# Design review: a minibinder against a pyruvate dehydrogenase acetyltransferase

The target is the dihydrolipoyllysine-residue acetyltransferase component of the pyruvate dehydrogenase complex from Actinomycetes.

Target sequence: MAISVQMPALGESVTEGTVTRWLKQEGDTVELDEPLLEVSTDKVDTEIPSPAAGVLTKIVAQEDDTVEIGGELAVIGDAGEAPAAAPAPEGTRGGDRRGRRRFALRHPAGAKAGCRERR

Starting binder sequence: GNFEKFKSVVKYFRKKSPNFNFQFFRVRFKDGDSYFILEVERGGRIRYYYFDDDYDEEYFRRILERIIRD

Folding the sequences together gives this model.
């Protein structure tokens, strides 16, 4: 059984984030809540935790990739599953982009628990 | 800090409510302020809850109790 690690909704107005650094490699054993990668927007930074214990079998989003909310970042496989797949050759993302999208993110001070439903 | 306390609360509710999937993590603004995100999944539906980093544990626990009751 494989579990997809997806880009979370990092804020009310955030539509995407950029992978800045992977903290794990393909083949690493990970625990539930273990930090897998760092992601960033023009307003915020966070570490994305693993949604499950298992083996990080595939990294889908590479460093410097921009991924939409809900976009796949990686795959976690069952403990004992052998992730022997060769990594895909590292390629340049489509289009040559060096800038970042601007996102307005509200300061969370004074914010109360909000609910945002996604699919 | 509060992040670790809230993480422990989330772990408790994972055990109490195995039909829910919870993720909890901290987000930092570039200026150094931070807030917390609770991601709750049940039956293919995902909801996001946003918390100031200065809320107390009791309030956070009460929110989680409401979430699992629904």
């Amino acid at each position: 059984m494989a579990i997809s690690v997806q880009m979370p909704a990092l804020g009310e107005s955030v539509t995407e984030g950029t992978v800045t650094r992977w903290l794990k490699q393909e083949g690493d054993t990970v625990e539930l809540d273990e930090p897998l990668l760092e992601v960033s927007t023009d307003k915020v930074d966070t570490e994305i935790p693993s949604p499950a214990a298992g083996v990080l079998t595939k990294i889908v989003a590479q460093e410097d990739d921009t991924v939409e909310i809900g976009g796949e970042l990686a795959v976690i496989g069952d403990a004992g599953e052998a992730p022997a797949a060769a990594p895909a050759p590292e390629g340049t993302r489509g289009g040559d982009r060096r800038g970042r999208r601007r996102f307005a993110l509200r300061h969370p001070a004074g914010a109360k628990a909000g609910c945002r439903e996604r699919r | 800090g509060n992040f670790e306390k809230f993480k422990s609360v989330v772990k408790y509710f994972r055990k109490k409510s195995p039909n829910f999937n919870f993720q909890f993590f901290r987000v930092r603004f570039k200026d150094g302020d931070s807030y917390f995100i609770l991601e709750v999944e049940r039956g293919g539906r995902i909801r996001y809850y946003y918390f100031d980093d200065d809320y107390d544990e009791e309030y956070f626990r009460r929110i989680l109790e409401r979430i699992i009751r629904d």

All structures and binding outcomes here are computed predictions, and none has been measured.

## 1. Y35->F and R69->N

Relative to the starting design, Y35->F with R69->N gives an equivalent predicted binder. On the binder's second strand, Y35 hydrogen-bonds to the backbone of target L10 and rests against target P108. Phenylalanine lacks the hydroxyl for that bond and only grazes target L10 and V44. Binder position 69, in the second helix, has no lasting contact either way. The hydrogen bond appears dispensable, and the starting sequence remains the working design.

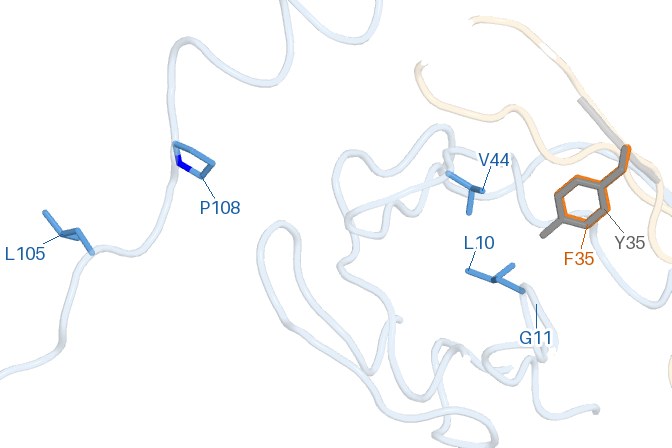
Y35->F with target L10, V44 and P108, showing the old side chain in gray, the new one in orange and target residues in blue. The close-ups each come from a single predicted structure, whose polar contacts are dashed; the description keeps to bonds found in a majority of the models.

## 2. F29->V and Y59->W

Against the working design, F29->V with Y59->W is predicted to leave binding unchanged. F29, on the binder's first strand, lies against target V44, R106, H107 and P108, while the smaller valine keeps only V44. In the binder's second helix, W59 gives up a faint contact with target A113. The target's R106 to P108 stretch therefore seems to contribute little. Neither mutation is kept.

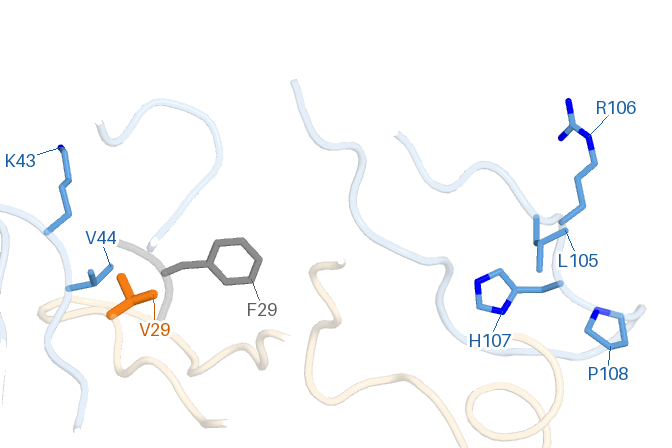
F29->V with target V44, R106, H107 and P108.

## 3. R28->Y and K30->A

R28->Y with K30->A makes predicted binding no different. Binder position 28, on the first strand, keeps its backbone pairing with target D45. The binder's loop residue K30 hydrogen-bonds to target S40, T41 and K43 and forms a salt bridge with D45, whereas alanine merely brushes K43. Either this network adds less than its size suggests or the tyrosine offsets its loss. The pair is not carried forward.

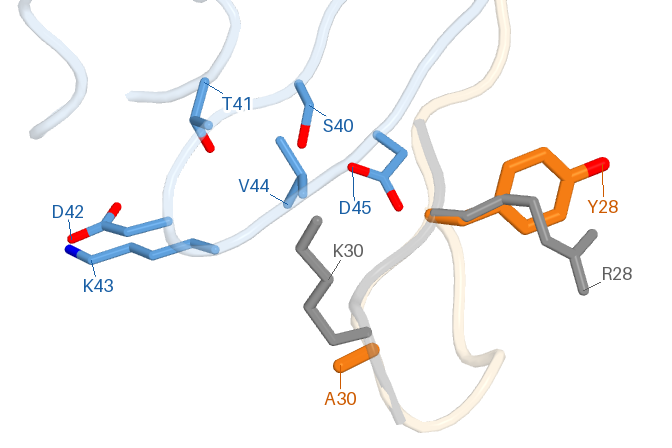
K30->A and R28->Y with target S40 through D45.

## 4. D52->S

Relative to the working design, D52->S yields an equivalent binder in the model. This binder loop position loses its contact with target A109, and as the binder resettles, its F29 leaves target R106 and H107. Contacts with this late stretch of the target again look expendable. D52 stays.

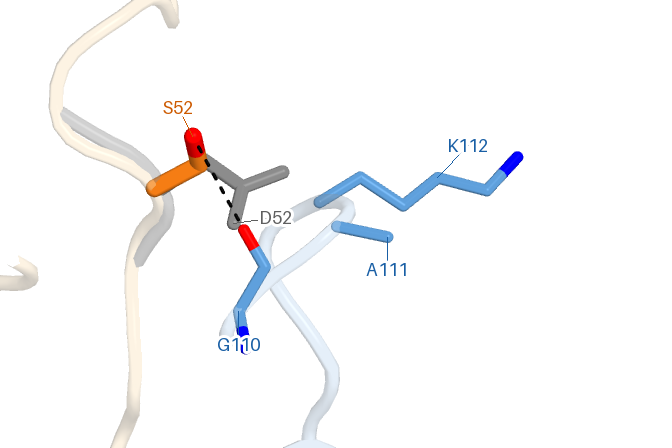
D52->S with target G110, A111 and K112, the old binder overlaid on the new pose.

## 5. R14->W

Against the working design, R14->W is predicted to leave a poorer binder. From the binder's first helix, R14 lies along target L32 and forms a salt bridge with target D33. Tryptophan, rigid and uncharged, holds neither. Contacts with target R106 to P108 also disappear, but variant 2 sheds those without penalty, so the lost arginine interactions are the likelier cause. R14 is retained.

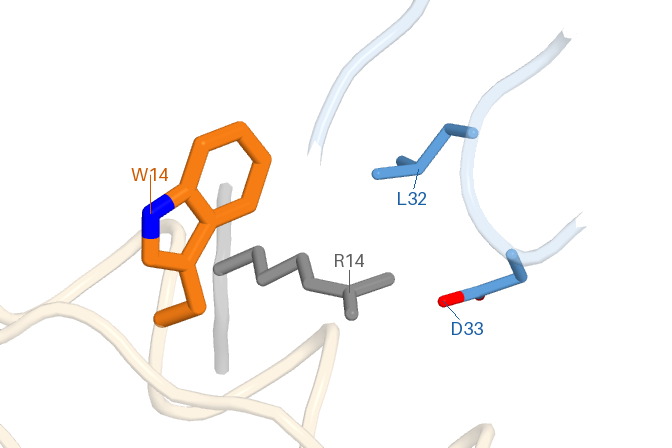
R14->W with target L32 and D33.

## 6. Y55->I

Y55->I makes no real difference to computed binding. The binder's loop tyrosine leans on target K112 and hydrogen-bonds to its backbone. Isoleucine has no polar side-chain group and finds no regular partner, which suggests that target K112 is not an important anchor. The working design is unchanged.

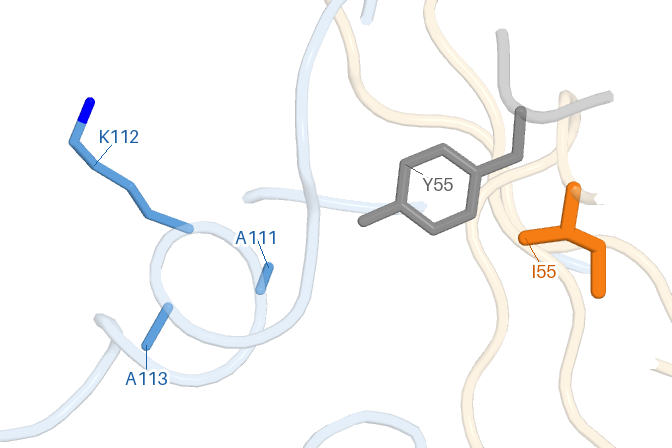
Y55->I with target A111, K112 and A113.

## 7. Q23->L and D33->G

Relative to the working design, Q23->L with D33->G makes a better predicted binder. On the binder's first strand, Q23 meets only target P51, while leucine reaches both P49 and P51. Proline rings offer a nonpolar surface that plausibly suits leucine better than an amide. The binder's own position 33, on the second strand, does not engage the target before or after, though glycine could alter the local backbone. The binder also repositions, so the credit cannot be assigned to either mutation. Both enter the working design.

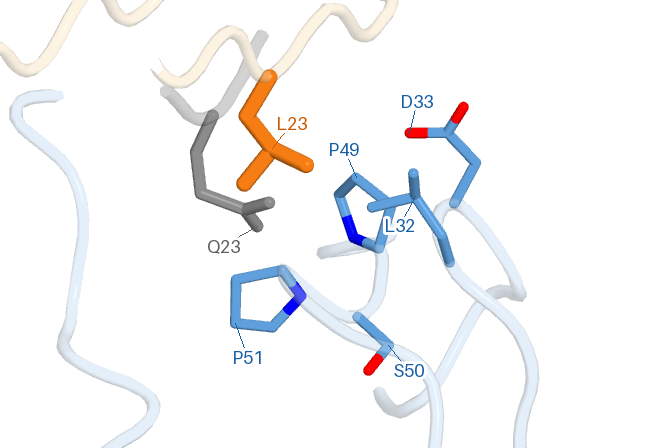
Q23->L with target P49, S50 and P51.

## 8. I37->S and Y48->K

Against the working design, I37->S with Y48->K is expected to leave a poorer binder. On the binder's second strand, I37 covers target L10, but serine only skims A9. On its third strand, Y48 spans target P8 and A9, and lysine retains just A9. Binder V27 also slips off target T46. Lost nonpolar packing along the target's P8 to L10 loop is a likely explanation, with either mutation possibly responsible. Both are dropped.

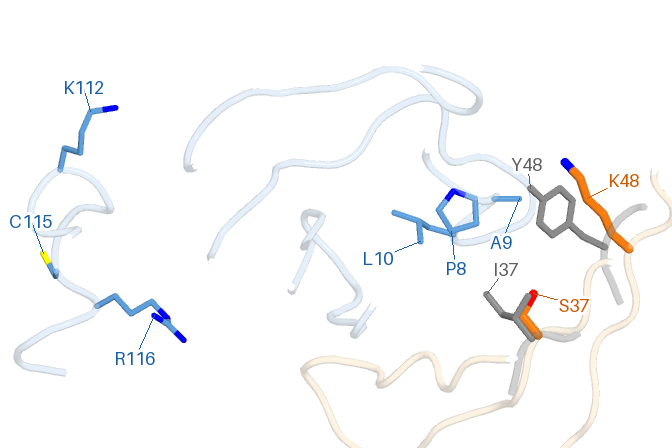
Y48->K and I37->S with target P8, A9 and L10.

## 9. I46->R and D52->E

I46->R with D52->E leaves modelled binding about the same. Arginine on the binder's third strand gains a hydrogen bond to target Q6, where isoleucine has no consistent partner. Binder loop position 52 stays unengaged. A new polar contact may gain little because it replaces bonds to water. Neither mutation is adopted.

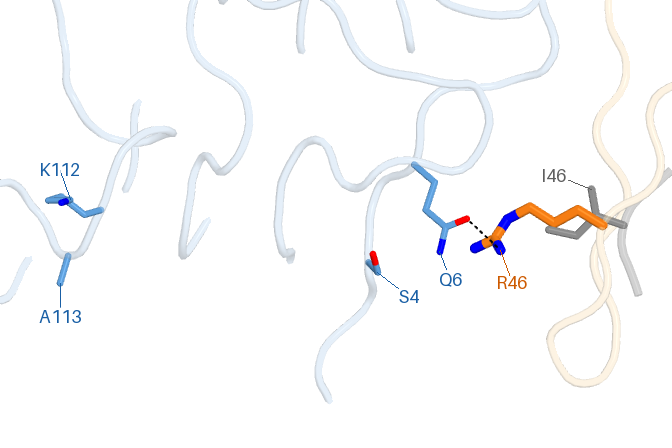
I46->R with target S4 and Q6.

## 10. L23->M

Relative to the working design, L23->M makes a poorer predicted binder. Methionine keeps target P49 but loses P51, and in the adjusted pose binder K7 parts from target D33. Since both side chains are nonpolar, this single mutation suggests that shape matters at binder position 23, with branched leucine fitting the prolines better than a flexible, unbranched chain. L23 stays.

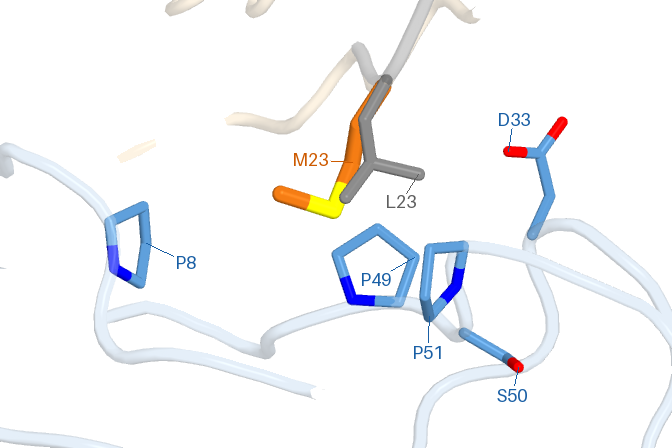
L23->M with target D33, P49 and P51.

## 11. Y50->F

Against the working design, Y50->F is predicted to leave binding unchanged. Removing the hydroxyl from this third-strand binder residue ends its hydrogen bond to the backbone of target A9, but the ring still sits on target G11 and now meets E12. Ring packing may be enough here. Binder K7 also leaves target D33, so that loss alone is unlikely to explain variant 10. Y50 is retained.

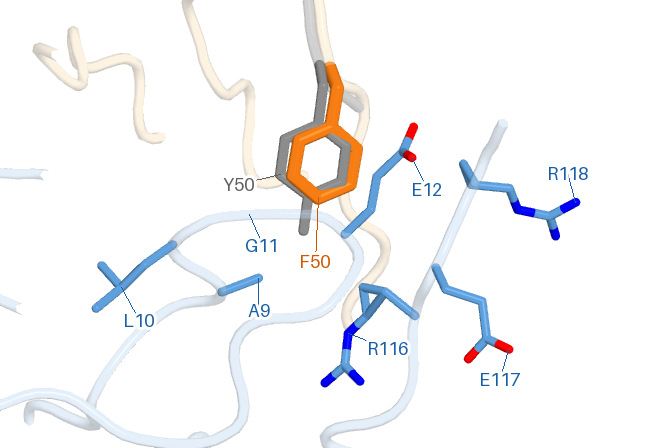
Y50->F with target A9, G11 and E12.

## 12. E4->M and D54->Y

E4->M with D54->Y makes predicted binding stronger. Binder position 4 is in the first helix and position 54 is in a loop, and neither holds a stable contact with the target before or after. The binder sheds two negative charges and sits somewhat differently, but the contacts do not explain the gain or show which mutation matters. Both join the working design.

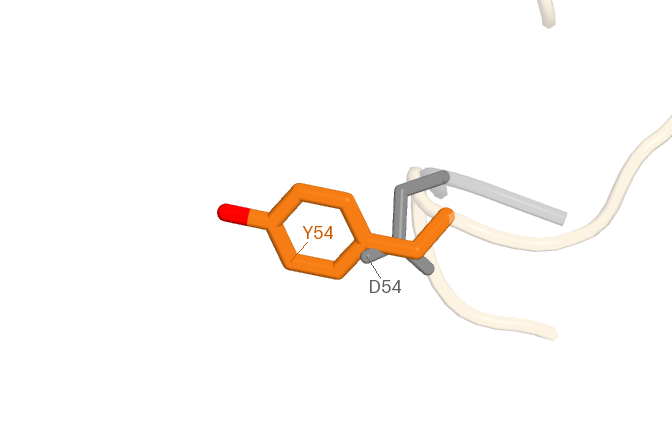
D54->Y, with the old binder overlaid on the new pose and no target residue near enough to draw.

## 13. V27->H and Y55->H

Relative to the working design, V27->H with Y55->H makes a far poorer predicted binder. V27, on the binder's first strand, nestles against target V44 and T46. Histidine keeps those contacts, reaches target L10 and adds hydrogen bonds to T46 and the A9 backbone. However, binder R26 loses its backbone hydrogen bond to target T46, binder Y35 loses its bond to target L10, and binder I37 comes away from L10 too.

In the binder's loop, H55 gives up the tyrosine's current bond to the backbone of target A113. Variant 6 tolerates losing that tyrosine, so suspicion falls on the larger, polar H27 displacing its neighbors. Both mutations are discarded.

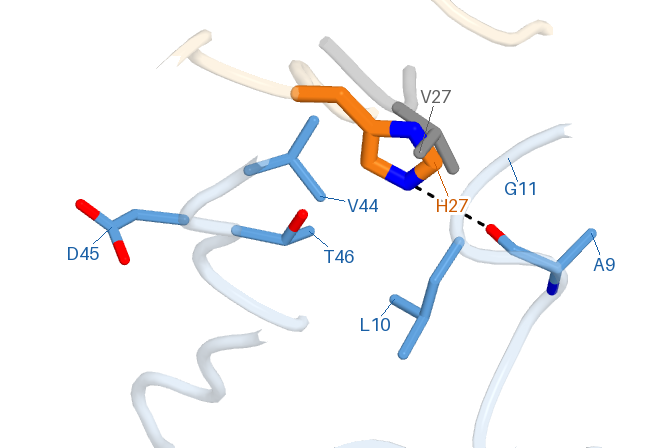
V27->H with target A9, L10, V44 and T46.

## 14. V27->D and R45->L

Against the working design, V27->D with R45->L is predicted to leave a much poorer binder. Aspartate still touches target V44 and hydrogen-bonds to T46, but the backbone bond from binder R26 to target T46 breaks again, and binder Y50 lifts off target G11. Binder position 45, on the third strand, is unengaged in both forms. Neither this variant nor the previous one isolates position 27, yet both suggest that a polar side chain there disrupts the strand pairing. Neither mutation is kept.

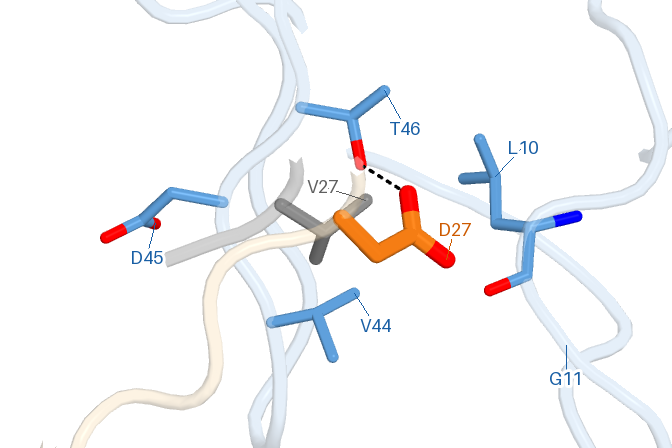
V27->D with target V44, D45 and T46.

## 15. F29->D and Y48->I

F29->D with Y48->I makes computed binding weaker. At binder position 29, aspartate trades packing against target V44 for glancing contact with K43 and V44. At binder position 48, isoleucine holds target A9 but misses P8. The tolerated valine of variant 2 preserves the V44 contact, and the unfavorable variant 8 also loses the P8 contact, so either loss could matter here. The working design stands.

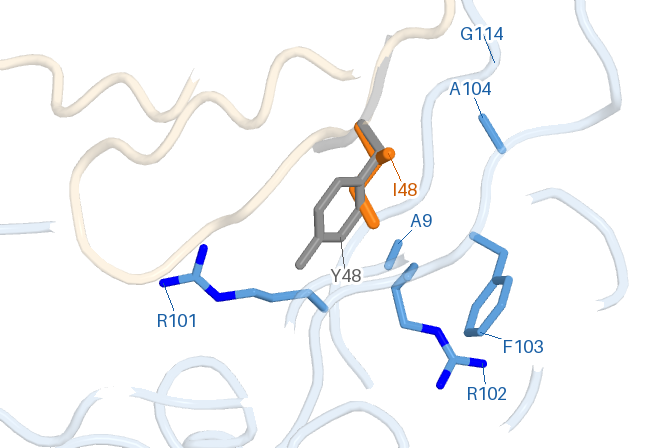
Y48->I with target A9 and R101 through A104, the old binder overlaid on the new pose.

## 16. R28->Y

Relative to the working design, R28->Y makes a better predicted binder. The backbone hydrogen bond between binder position 28 and target D45 persists, while a change in seating brings binder Y35 against target V44. The benefit may be indirect, perhaps because tyrosine favors strand geometry. Variant 3 pairs this mutation with K30->A for no gain, hinting that losing K30 has a cost, although the surrounding sequence also differs. Y28 is carried forward.

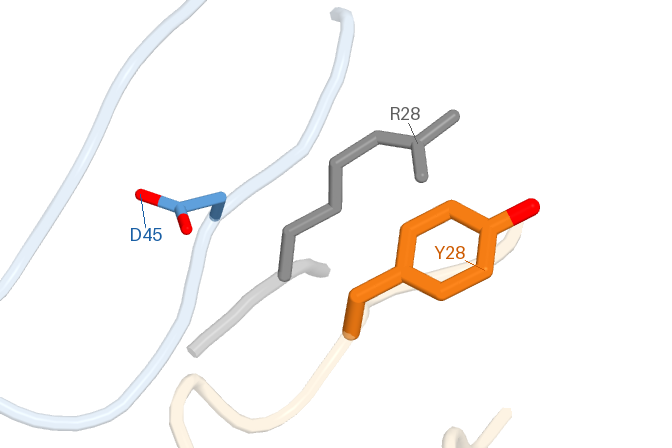
R28->Y with target D45.

## 17. K7->Y and L23->F

Against the working design, K7->Y with L23->F is expected to leave a far poorer binder. K7, on the binder's first helix, now forms a salt bridge with target D33, which tyrosine replaces with a hydrogen bond and packing. Binder F23 keeps target P49 and P51 and extends to P8. Meanwhile binder Y48 loses target P8, and binder Y50 loses its bond to target A9. The larger ring may crowd Y48 out, and the missing charge may add to the cost. Both mutations are rejected.

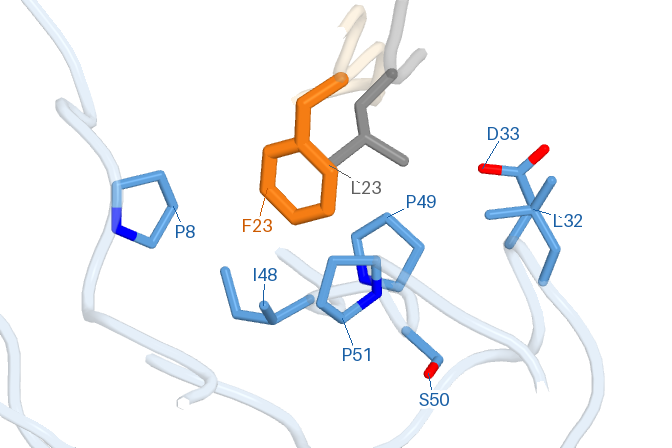
L23->F with target P8, P49 and P51.

## 18. K7->G and Y49->K

K7->G with Y49->K makes predicted binding weaker. Glycine removes the salt bridge to target D33 and may also loosen the binder's first helix. Binder position 49, on the third strand, has no persistent contact either way, while neighboring Y50 loses its bond to target A9. Variant 11 tolerates losing that bond, which makes K7->G the more plausible cause, though it is not tested alone. Neither mutation is carried forward.

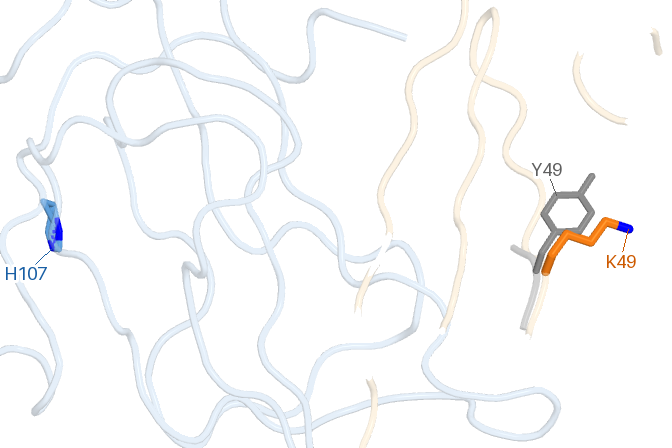
Y49->K with target H107.

## The resulting design

The best design is variant 16, which carries E4->M, Q23->L, R28->Y, D33->G and D54->Y. It is predicted to bind far better than the starting design, and its interface is modelled with confidence.

Final binder sequence: GNFMKFKSVVKYFRKKSPNFNFLFFRVYFKDGGSYFILEVERGGRIRYYYFDDYYDEEYFRRILERIIRD

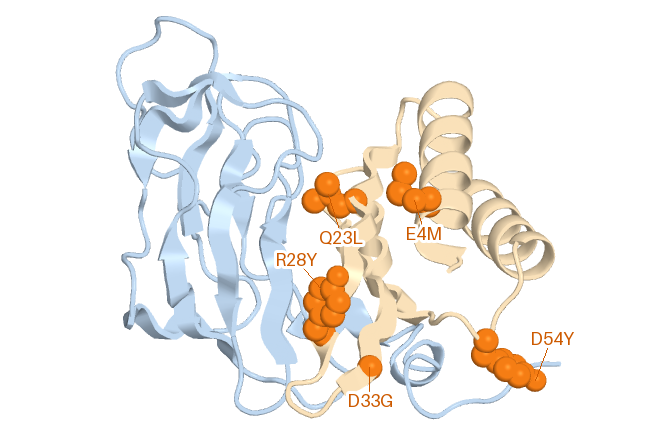
The final complex, with the target in pale blue, the binder in pale orange and side chains that differ from the start as orange spheres.

## What this target wants from a binder

The predictions favor a binder strand paired with target K43 to T46 through backbone hydrogen bonds at binder positions 26, 28 and 30. Along it they favor small, nonpolar valine at 27, tyrosine over arginine at 28, and a nonpolar residue at 29 against target V44. Lysine at 30 makes an extensive polar network, though its value is uncertain.

On the flanks, leucine is the best residue tried at binder position 23, covering target P49 and P51. The target's P8 to G11 loop appears to suit nonpolar I37 and aromatic rings at binder positions 48 and 50, while the hydroxyls of binder Y35 and Y50 each seem optional. Positive side chains at binder positions 7 and 14 complement target D33. Binder M4 and Y54 help as a pair, for reasons the contacts do not reveal.

The predictions argue against polar or charged residues at binder position 27, methionine and probably phenylalanine at 23, thinner packing over target P8 to L10, and removing the positive charges near target D33. Contacts from target R106 onward appear to earn little, and extra hydrogen bonds are not favored when they come at the expense of the strand pairing or nearby packing.